The target is a DUF952 domain-containing protein from Pseudomonadota.

Target sequence: MKNKTYKVLTLEEWDKAQKSGSIITTLDQKDGFVHLSNASQLSATLSLYFSTQEKVILLQLEQSMIDKNLKFEAPMQPNKRLGKFPHFYDDLKTNMVLKIWHLERTAFNLPEEVLLQAENT

Starting binder: QRTRRTPQVVYLPDAAGDEVVVVLNIAKYPDGRVRAWSAEAEENREELTPEQREHYEEARRAAIAAARQ

Modelled complex:
């Protein structure tokens, strides 16, 4: 069963990406690859790293455009996360985005489609 | 009636106090059954220490009990 792959961005990061065509974050530039998530990893990602954002952008990526450069790797340093995370070793472009959700902190829930994907084993 | 799904962030300490975080999915089905599980913990059991596994099972039981209240 193929996993679906997601990117979480701040509003500012998404705005800049739409203008440039490239999805760039400071952390990804520092680490040398794009940090992505599968569906089961998103709730902890949001809780650990986006807890102060009122709104975030959730992107589902077009899997066929990213699979060739995707590696599943443990976090670069020991941290609080289990398992292996999708790391994308190329420039992530906006034309690689399949679906877009605007999530609000006050109505903080992942989309039902994403929750169902996260529950599917 | 729909299945209600509520994620809960859970921290699992080991004997040294080092923690991993997992997301516990808690589902209450229309027939009244409650399930609590973490895909991360289930798929990666070998990365958990015995203490972390025990805390995971304790968290599952507590979540089930709370959802049945």
């Amino acid at each position: 069963m193929k996993n679906k792959t997601y990117k979480v961005l701040t509003l500012e990061e998404w705005d800049k990406a739409q203008k440039s065509g490239s999805i760039i974050t400071t952390l990804d530039q520092k680490d040398g690859f794009v940090h992505l998530s599968n569906a089961s990893q998103l709730s902890a990602t949001l809780s650990l790293y986006f807890s102060t954002q009122e709104k975030v952008i959730l992107l589902q990526l077009e899997q066929s455009m990213i699979d060739k450069n995707l590696k599943f790797e443990a976090p670069m340093q020991p941290n609080k996360r289990l398992g292996k995370f999708p790391h994308f070793y190329d420039d992530l472009k906006t034309n690689m985005v399949l679906k877009i959700w605007h999530l609000e902190r006050t109505a903080f829930n992942l989309p039902e489609e994403v929750l169902l994907q996260a529950e599917n084993t | 009636q729909r299945t209600r799904r509520t994620p809960q962030v859970v921290y699992l300490p080991d004997a040294a106090g080092d923690e991993v975080v997992v997301v516990l999915n808690i589902a209450k089905y229309p027939d009244g059954r409650v399930r609590a599980w973490s895909a991360e913990a289930e798929e990666n059991r070998e990365e958990l220490t015995p203490e972390q596994r025990e805390h995971y099972e304790e968290a599952r039981r507590a979540a089930i009990a709370a959802a049945r209240q």

All structures and binding effects described here are computed, and however plausible, they have not been measured.

## Step 1

Problem: What does A39G+E40W+N44D, all in the first helix, do to the starting binder?

Solution: Predicted affinity is far lower, so the starting design stays the current lead. In it, binder A39 rests against target S40, binder E40 forms a salt bridge with target R81, and binder N44 lies against target L82. The variant cannot be placed reliably on the target. A flexible glycine in the helix or a bulky tryptophan could each be responsible.

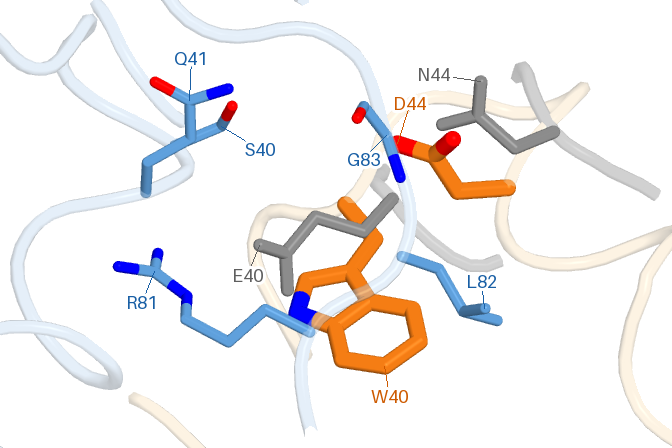
E40W and N44D near target S40, R81 and L82, with old side chains gray, new ones orange and target residues blue. Here and below, any dashes link polar atoms that lie close in one sampled model; only those that persist from model to model count as bonds in the text.

## Step 2

Problem: How does R5N+A41F+E47T, in the first strand and first helix, compare with the current lead?

Solution: Predicted affinity is about the same, and the changes are not kept. The binder loses R5's salt bridge to target E119 and E47's hydrogen bond to the backbone of target G83. Its F41, like the alanine, only grazes target L82. New contacts from binder V21 and V23 may compensate.

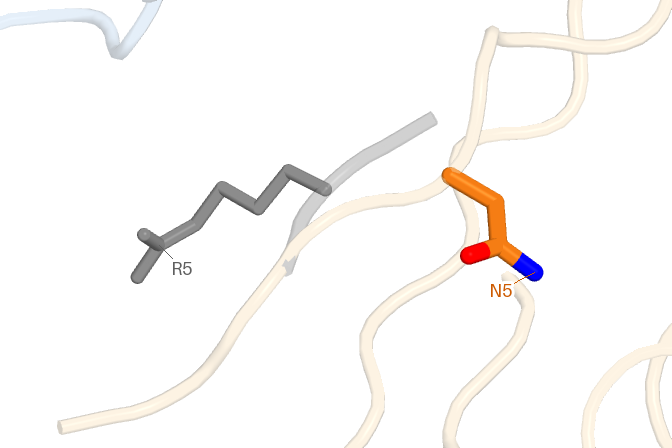
R5N, with the old binder laid onto the new pose and no target residue close enough to draw.

## Step 3

Problem: What follows from P7V+V20A, in the binder's first and second strands?

Solution: The complex is predicted to be about as stable, so the current lead stands. Valine at binder position 7 brushes target S43, where proline had no lasting contact. Alanine at 20 still meets target L82, suggesting that a small side chain suffices there.

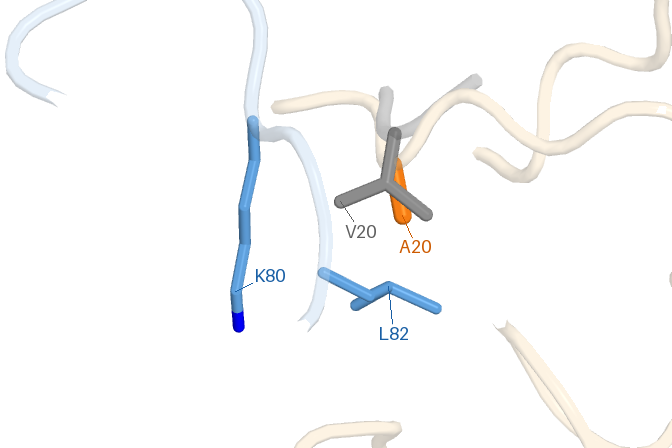
V20A beside target K80 and L82, with the old binder laid onto the new pose.

## Step 4

Problem: What is the effect of T6S+P7A+V23S, in the same two strands?

Solution: This is expected to be a far stronger binder, and it becomes the current lead. Binder V23 sat against target S43 and A44; serine instead hydrogen-bonds to the backbone of target S40, S43 and A44, at the start of a helix. Binder positions 6 and 7, previously without lasting contacts, now skim target L115, and A7 also skims target S43 and L110.

The pose shifts. Binder R5 gains a salt bridge to target E112 and contact with L116, binder V9 meets target S47, and binder E47 loses its bond to target G83. The new hydroxyl or a strand freed of proline could explain the gain, but no change is isolated.

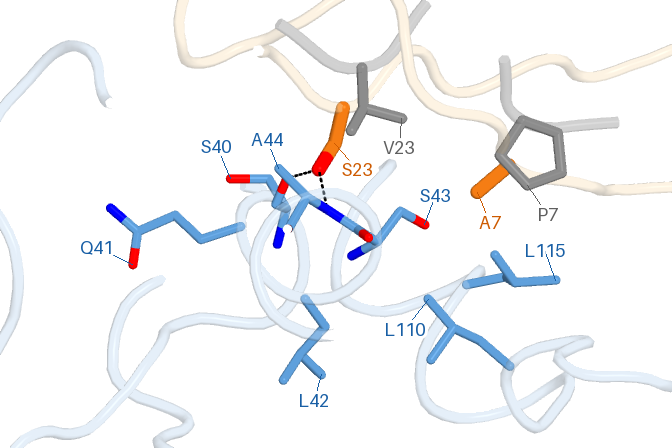
V23S and P7A with target S40, S43, A44, L110 and L115.

## Step 5

Problem: How does N25L+N44Y+E47A, in the second strand and first helix, fare?

Solution: Predicted affinity is essentially unchanged, and the current lead stays. Binder L25 settles against target L115, A118 and E119, where asparagine only grazed the first two. Binder Y44 keeps target L82, adds G83 and hydrogen-bonds to the K84 backbone. Perhaps offsetting this, binder A47 nearly lets go of target L82, and binder E40 leaves target Q41.

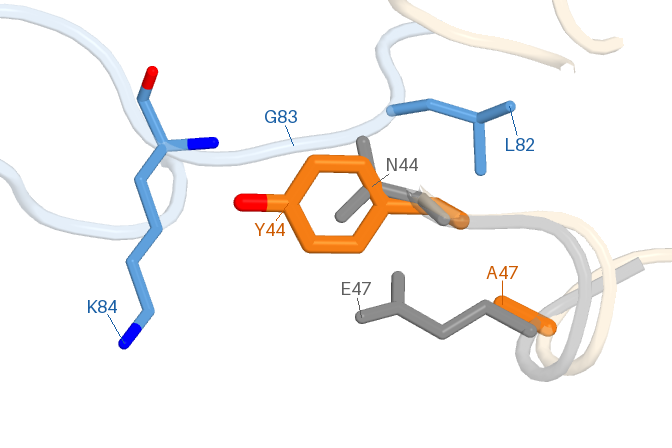
N44Y and E47A beside target L82, G83 and K84.

## Step 6

Problem: What happens with A7H+E47Q+Q52M, spread over the first strand and two helices?

Solution: The set is predicted to destabilize the complex greatly and is dropped. Binder H7 fills out alanine's light contacts, hydrogen-bonding to target S43 and the backbone of F108 and L110. However, binder Q47 loosens from target L82, and binder V21 no longer lies against target K80. Binder position 52 remains out of contact. These contacts do not readily explain so large a loss.

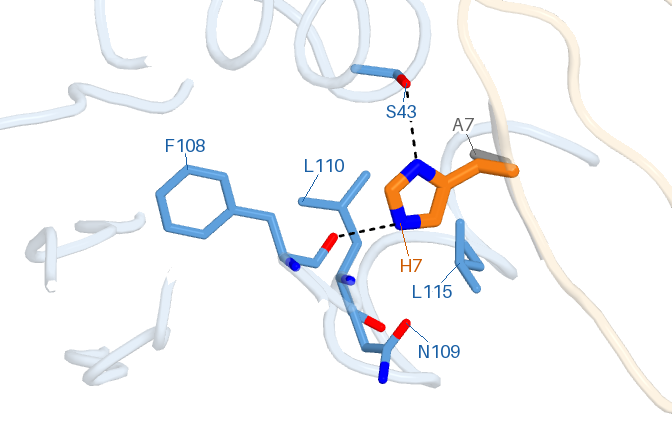
A7H among target S43, F108, L110 and L115.

## Step 7

Problem: What does E40Q+E47M, removing two negative charges from the first helix, do?

Solution: Predicted affinity is far lower, so both glutamates stay. Binder Q40 still touches target Q41 but trades the R81 salt bridge for a hydrogen bond to the target's L82 backbone. Binder M47 hardly reaches L82, which glutamate lay against. Losing negative charge near the target's basic K80 and R81 is a plausible cause.

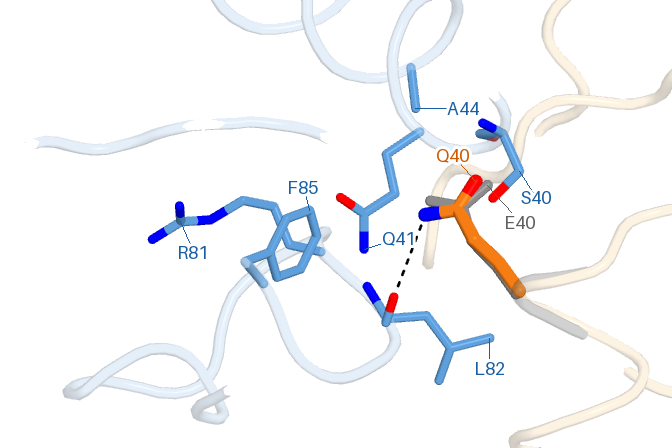
E40Q with target Q41, R81 and L82.

## Step 8

Problem: How does the binder respond to E19K+A27G+E47R, in its second strand and first helix?

Solution: A weaker binder is expected, and the current lead holds. Binder R47 keeps target L82 and bonds to the P78 backbone, while binder K19 grazes target N79 and K80. Binder G27 loses a faint contact with target E119, and binder V21 and V22 lose their packing against target K80 and L82, respectively. Positive charge may suit this basic loop poorly, and glycine may loosen the strand.

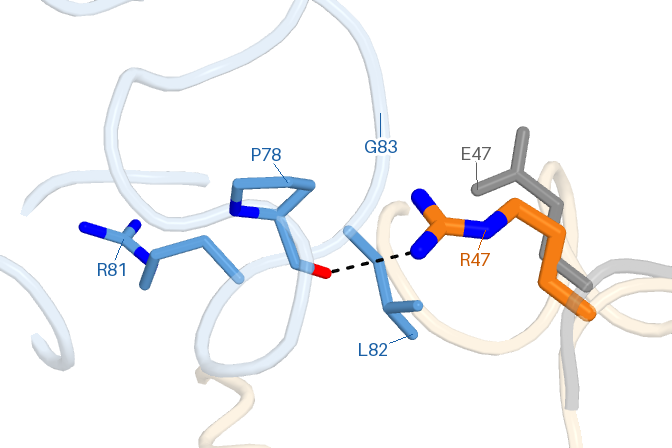
E47R near target P78, R81 and L82.

## Step 9

Problem: What comes of A7H+S23Y+Y29K, in the first two strands?

Solution: Predicted affinity is far lower, and nothing is kept. No trustworthy pose emerges, so only the old contacts offer clues. Binder S23 nestles against the target backbone at S40, S43 and A44, where tyrosine probably cannot fit. Binder Y29 hydrogen-bonds to target E119, and A7H also featured in the loss at step 6.

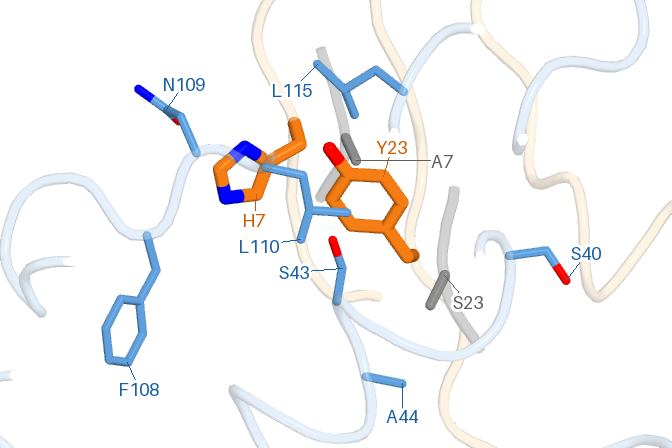
S23Y and A7H with target S40, S43, A44 and L110.

## Step 10

Problem: What do the conservative changes S23T+E40D, in the second strand and first helix, do?

Solution: They are predicted to destabilize the complex and are set aside. Binder T23 keeps hydrogen bonds to the backbone of target S40 and A44, but only leans on S43. Binder D40, a carbon shorter than glutamate, loses target Q41 and R81 and just brushes S40 and L82. Reach may matter here as well as charge.

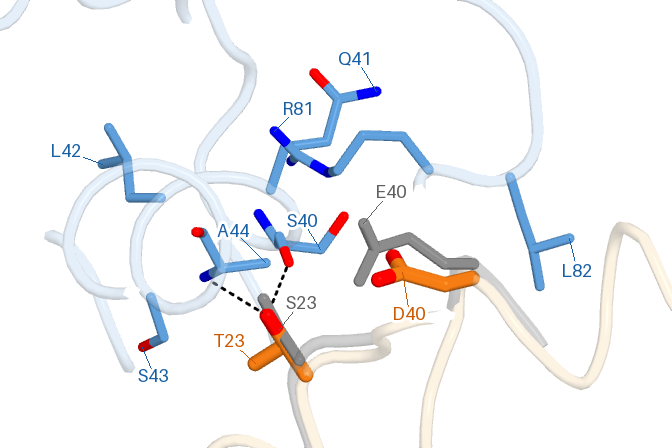
S23T and E40D with target S40, Q41, S43, A44 and R81.

## Step 11

Problem: How does S6A+N25M, in the first and second strands, compare?

Solution: Predicted affinity is higher, making this the current lead. Binder A6 skims target L115 just as serine did, while binder M25 turns asparagine's glancing contacts with target L115 and A118 into close packing. A flexible, nonpolar side chain suits that patch, so methionine is the likelier contributor, though it is not tested alone.

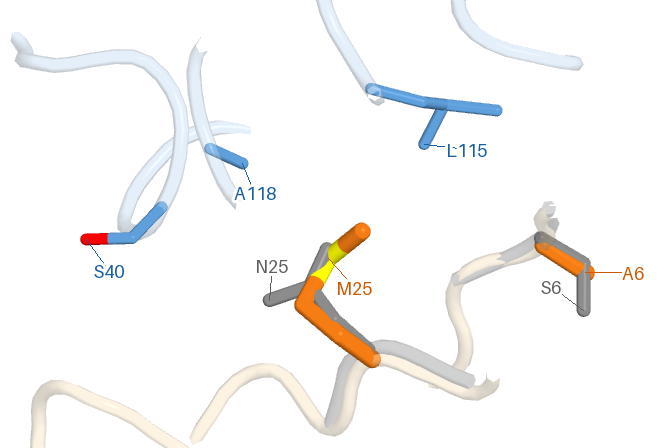
N25M and S6A near target S40, L115 and A118.

## Step 12

Problem: What results from R2Y+M25R+E40L, in the opening loop, second strand and first helix?

Solution: The variant is expected to be a far weaker binder and is discarded. Its position on the target is uncertain. The changes remove the side chains that form salt bridges from binder R2 to target E112 and from binder E40 to target R81. They also put a charge where methionine met nonpolar target L115 and A118. Any of these could contribute.

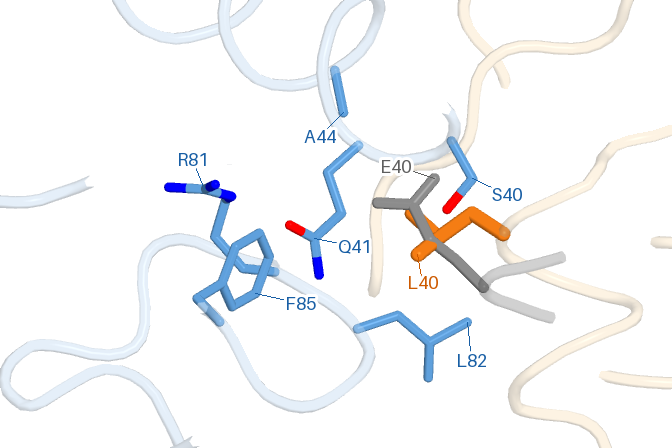
E40L with target Q41, R81 and L82.

## Step 13

Problem: What is the effect of S23T+Y29R, both in the second strand?

Solution: The pair is predicted to destabilize the complex sharply, so the current lead remains. Binder T23 again loses the hydrogen bond to the target's S43 backbone. Binder Y29 both lay against target E119 and hydrogen-bonded to it, whereas arginine finds no lasting partner. Opposite charge alone apparently does not reproduce the ring's fit.

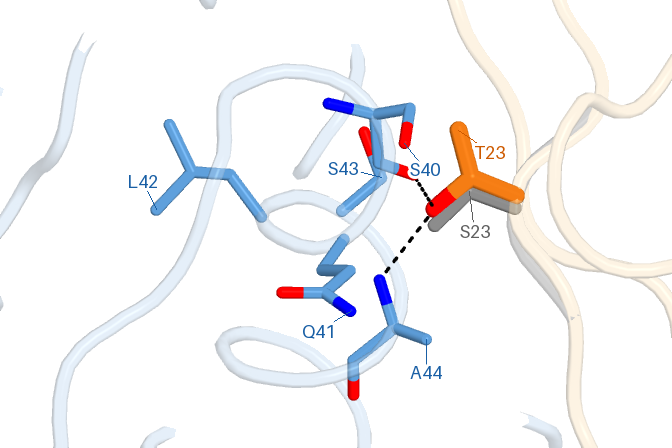
S23T beside target S40, S43 and A44.

## Step 14

Problem: How does S23T+E40I, in the second strand and first helix, fare?

Solution: Predicted affinity is much lower, and neither change is kept. Binder T23 now bonds to the target backbone only at S40. Binder I40 touches target Q41 and L82 but cannot pair with R81, and binder Y29 loses its packing against target E119. A new hydrogen bond from binder Y11 to target S47 seems insufficient to offset these losses.

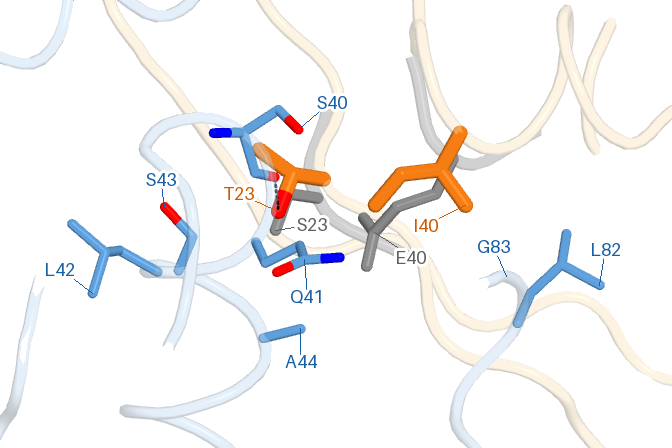
S23T and E40I with target S40, Q41, S43 and L82.

## Step 15

Problem: What does S23V+R45P do, restoring the second strand's valine and putting proline in the first helix?

Solution: Predicted affinity is about level, and the current lead stays. Binder V23 rests on target S43 and A44 without serine's hydrogen bonds, and position 45 has no lasting contact either way. Binder V20 and E40 gain contact with target L82 as binder N44 loses it, among other rearrangements. This cautions against crediting serine alone for step 4.

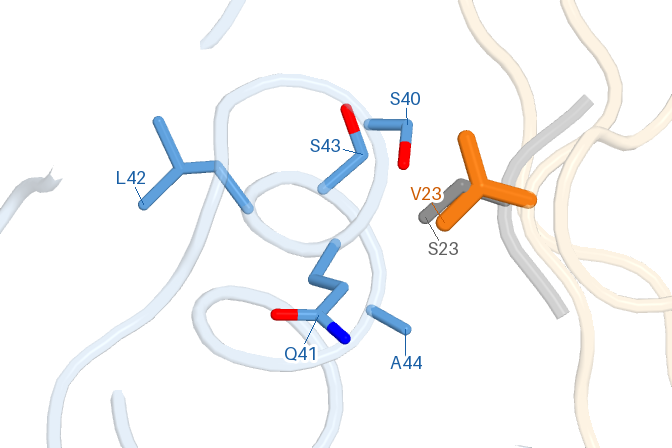
S23V beside target S40, S43 and A44.

## Step 16

Problem: What follows from S23V+M25T+Y29R, all along the second strand?

Solution: A far weaker binder is expected, and the set is dropped. Binder V23 sits as in step 15. Binder T25 gives up target L115 and A118 for E119, while binder R29 loses tyrosine's hold on E119. Since valine was tolerated before, the changes at 25 and 29 are the likelier causes.

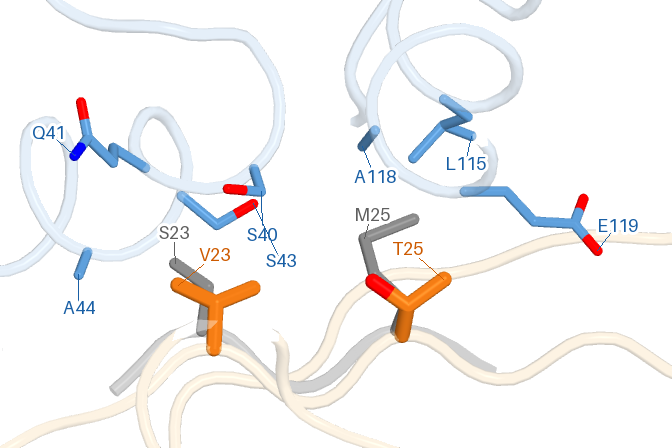
S23V and M25T with target S43, A44, L115, A118 and E119.

## Step 17

Problem: How does V21L+Y29R, on the same strand, compare?

Solution: Predicted affinity is lower, leaving the current lead in place. Binder L21 keeps the backbone-to-backbone hydrogen bond with target K80 and the contact with target L48, but its other packing partner switches from K80 to A44. Binder R29 again fails to engage target E119. Its recurrence in losses suggests that tyrosine matters, although Y29R never appears alone.

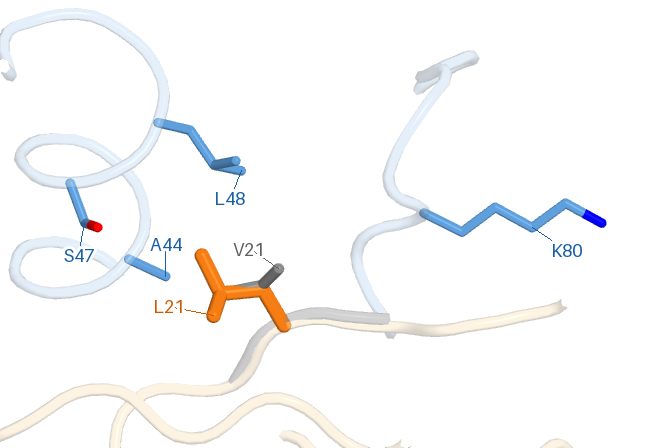
V21L among target A44, S47, L48 and K80.

## Step 18

Problem: What happens with Y11T+S23D, in the first and second strands?

Solution: The pair is predicted to stabilize the complex and is carried into the current lead. Binder T11 gives up a slight contact with target S47. Binder D23 tucks against target S40, Q41 and S43, hydrogen-bonding to the backbone of L42, S43 and A44 and to the S43 side chain.

The first turn of a helix exposes backbone NH groups, so the carboxylate plausibly caps this target helix, though Y11T may also contribute. Binder E40 exchanges target Q41 and R81 for a hydrogen bond to S40 and contact with L82, so its salt bridge appears dispensable here.

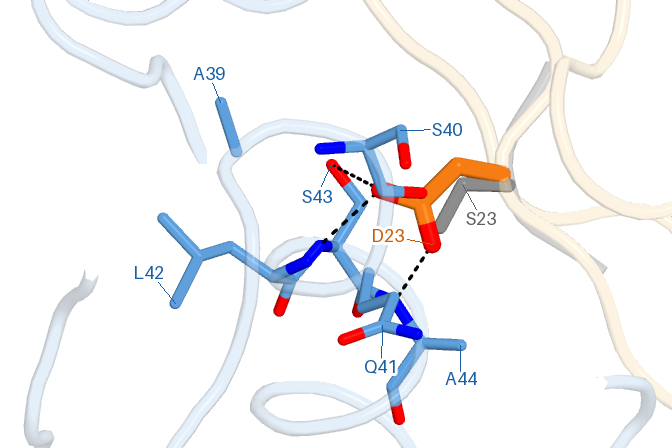
S23D with target S40, Q41, L42, S43 and A44.

## Step 19

Problem: What comes of R5G+E19D+A27L, in the first two strands?

Solution: Predicted affinity is lower, and the changes are not kept. Binder R5 lay along target L115 and L116 and paired with E119; glycine only skims E112 and L115. The shorter binder D19 loses the salt bridge to target K80, and binder D23 loses its bond to the target's S43 side chain. Gains such as binder L27 against target E119 apparently do not compensate.

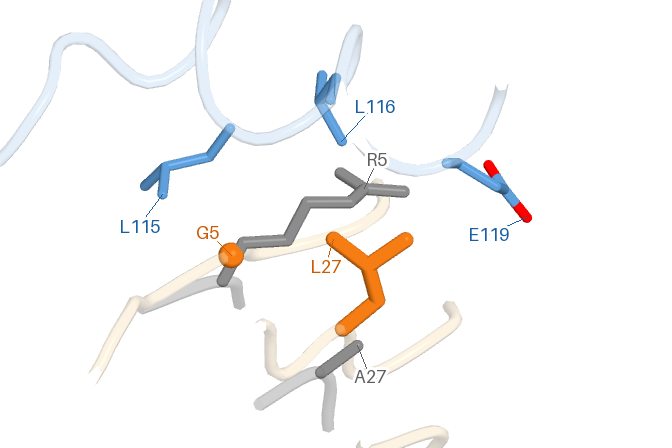
R5G and A27L near target L115, L116 and E119.

## The resulting design

The best design comes from step 18 and carries T6A+P7A+Y11T+V23D+N25M relative to the start. Its predicted affinity is far higher than the starting binder's, and its interface is modelled with confidence.

Final binder: QRTRRAAQVVTLPDAAGDEVVVDLMIAKYPDGRVRAWSAEAEENREELTPEQREHYEEARRAAIAAARQ

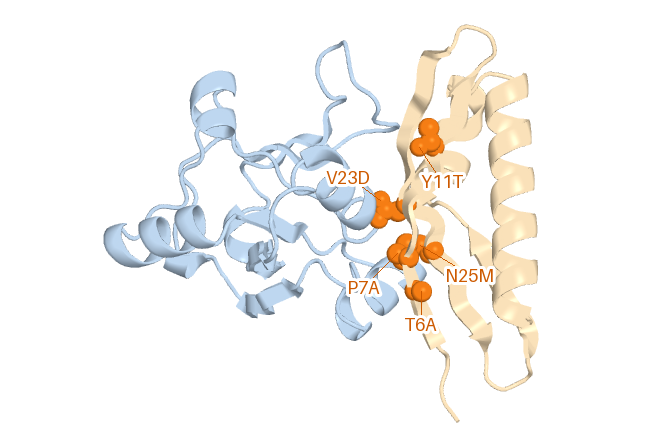
The whole final complex, with the target pale blue, the binder pale orange and side chains that differ from the start as orange spheres.

## What this target wants

The predictions favor an interface built on the binder's second strand. Aspartate at 23 meets the start of the target helix at L42 to A44. Valine at 21 covers target L48 and pairs its backbone with target K80, which also forms a salt bridge with binder E19.

Along the target's L115 to E119 stretch, they favor a long nonpolar side chain at binder position 25, tyrosine at 29 and, less firmly, arginine at 5. Glutamate is preferred at binder position 40, whether it reaches target R81 or S40, since every set replacing it lowers predicted affinity. Binder V22, N44 and L48 gather around target L82, and binder V9 covers target S43 and S47.

The predictions disfavor sets that give the binder threonine or tyrosine at 23, histidine at 7, a basic residue at 29, or glycine within a strand or helix. These changes always came with others, so each warning is an inference.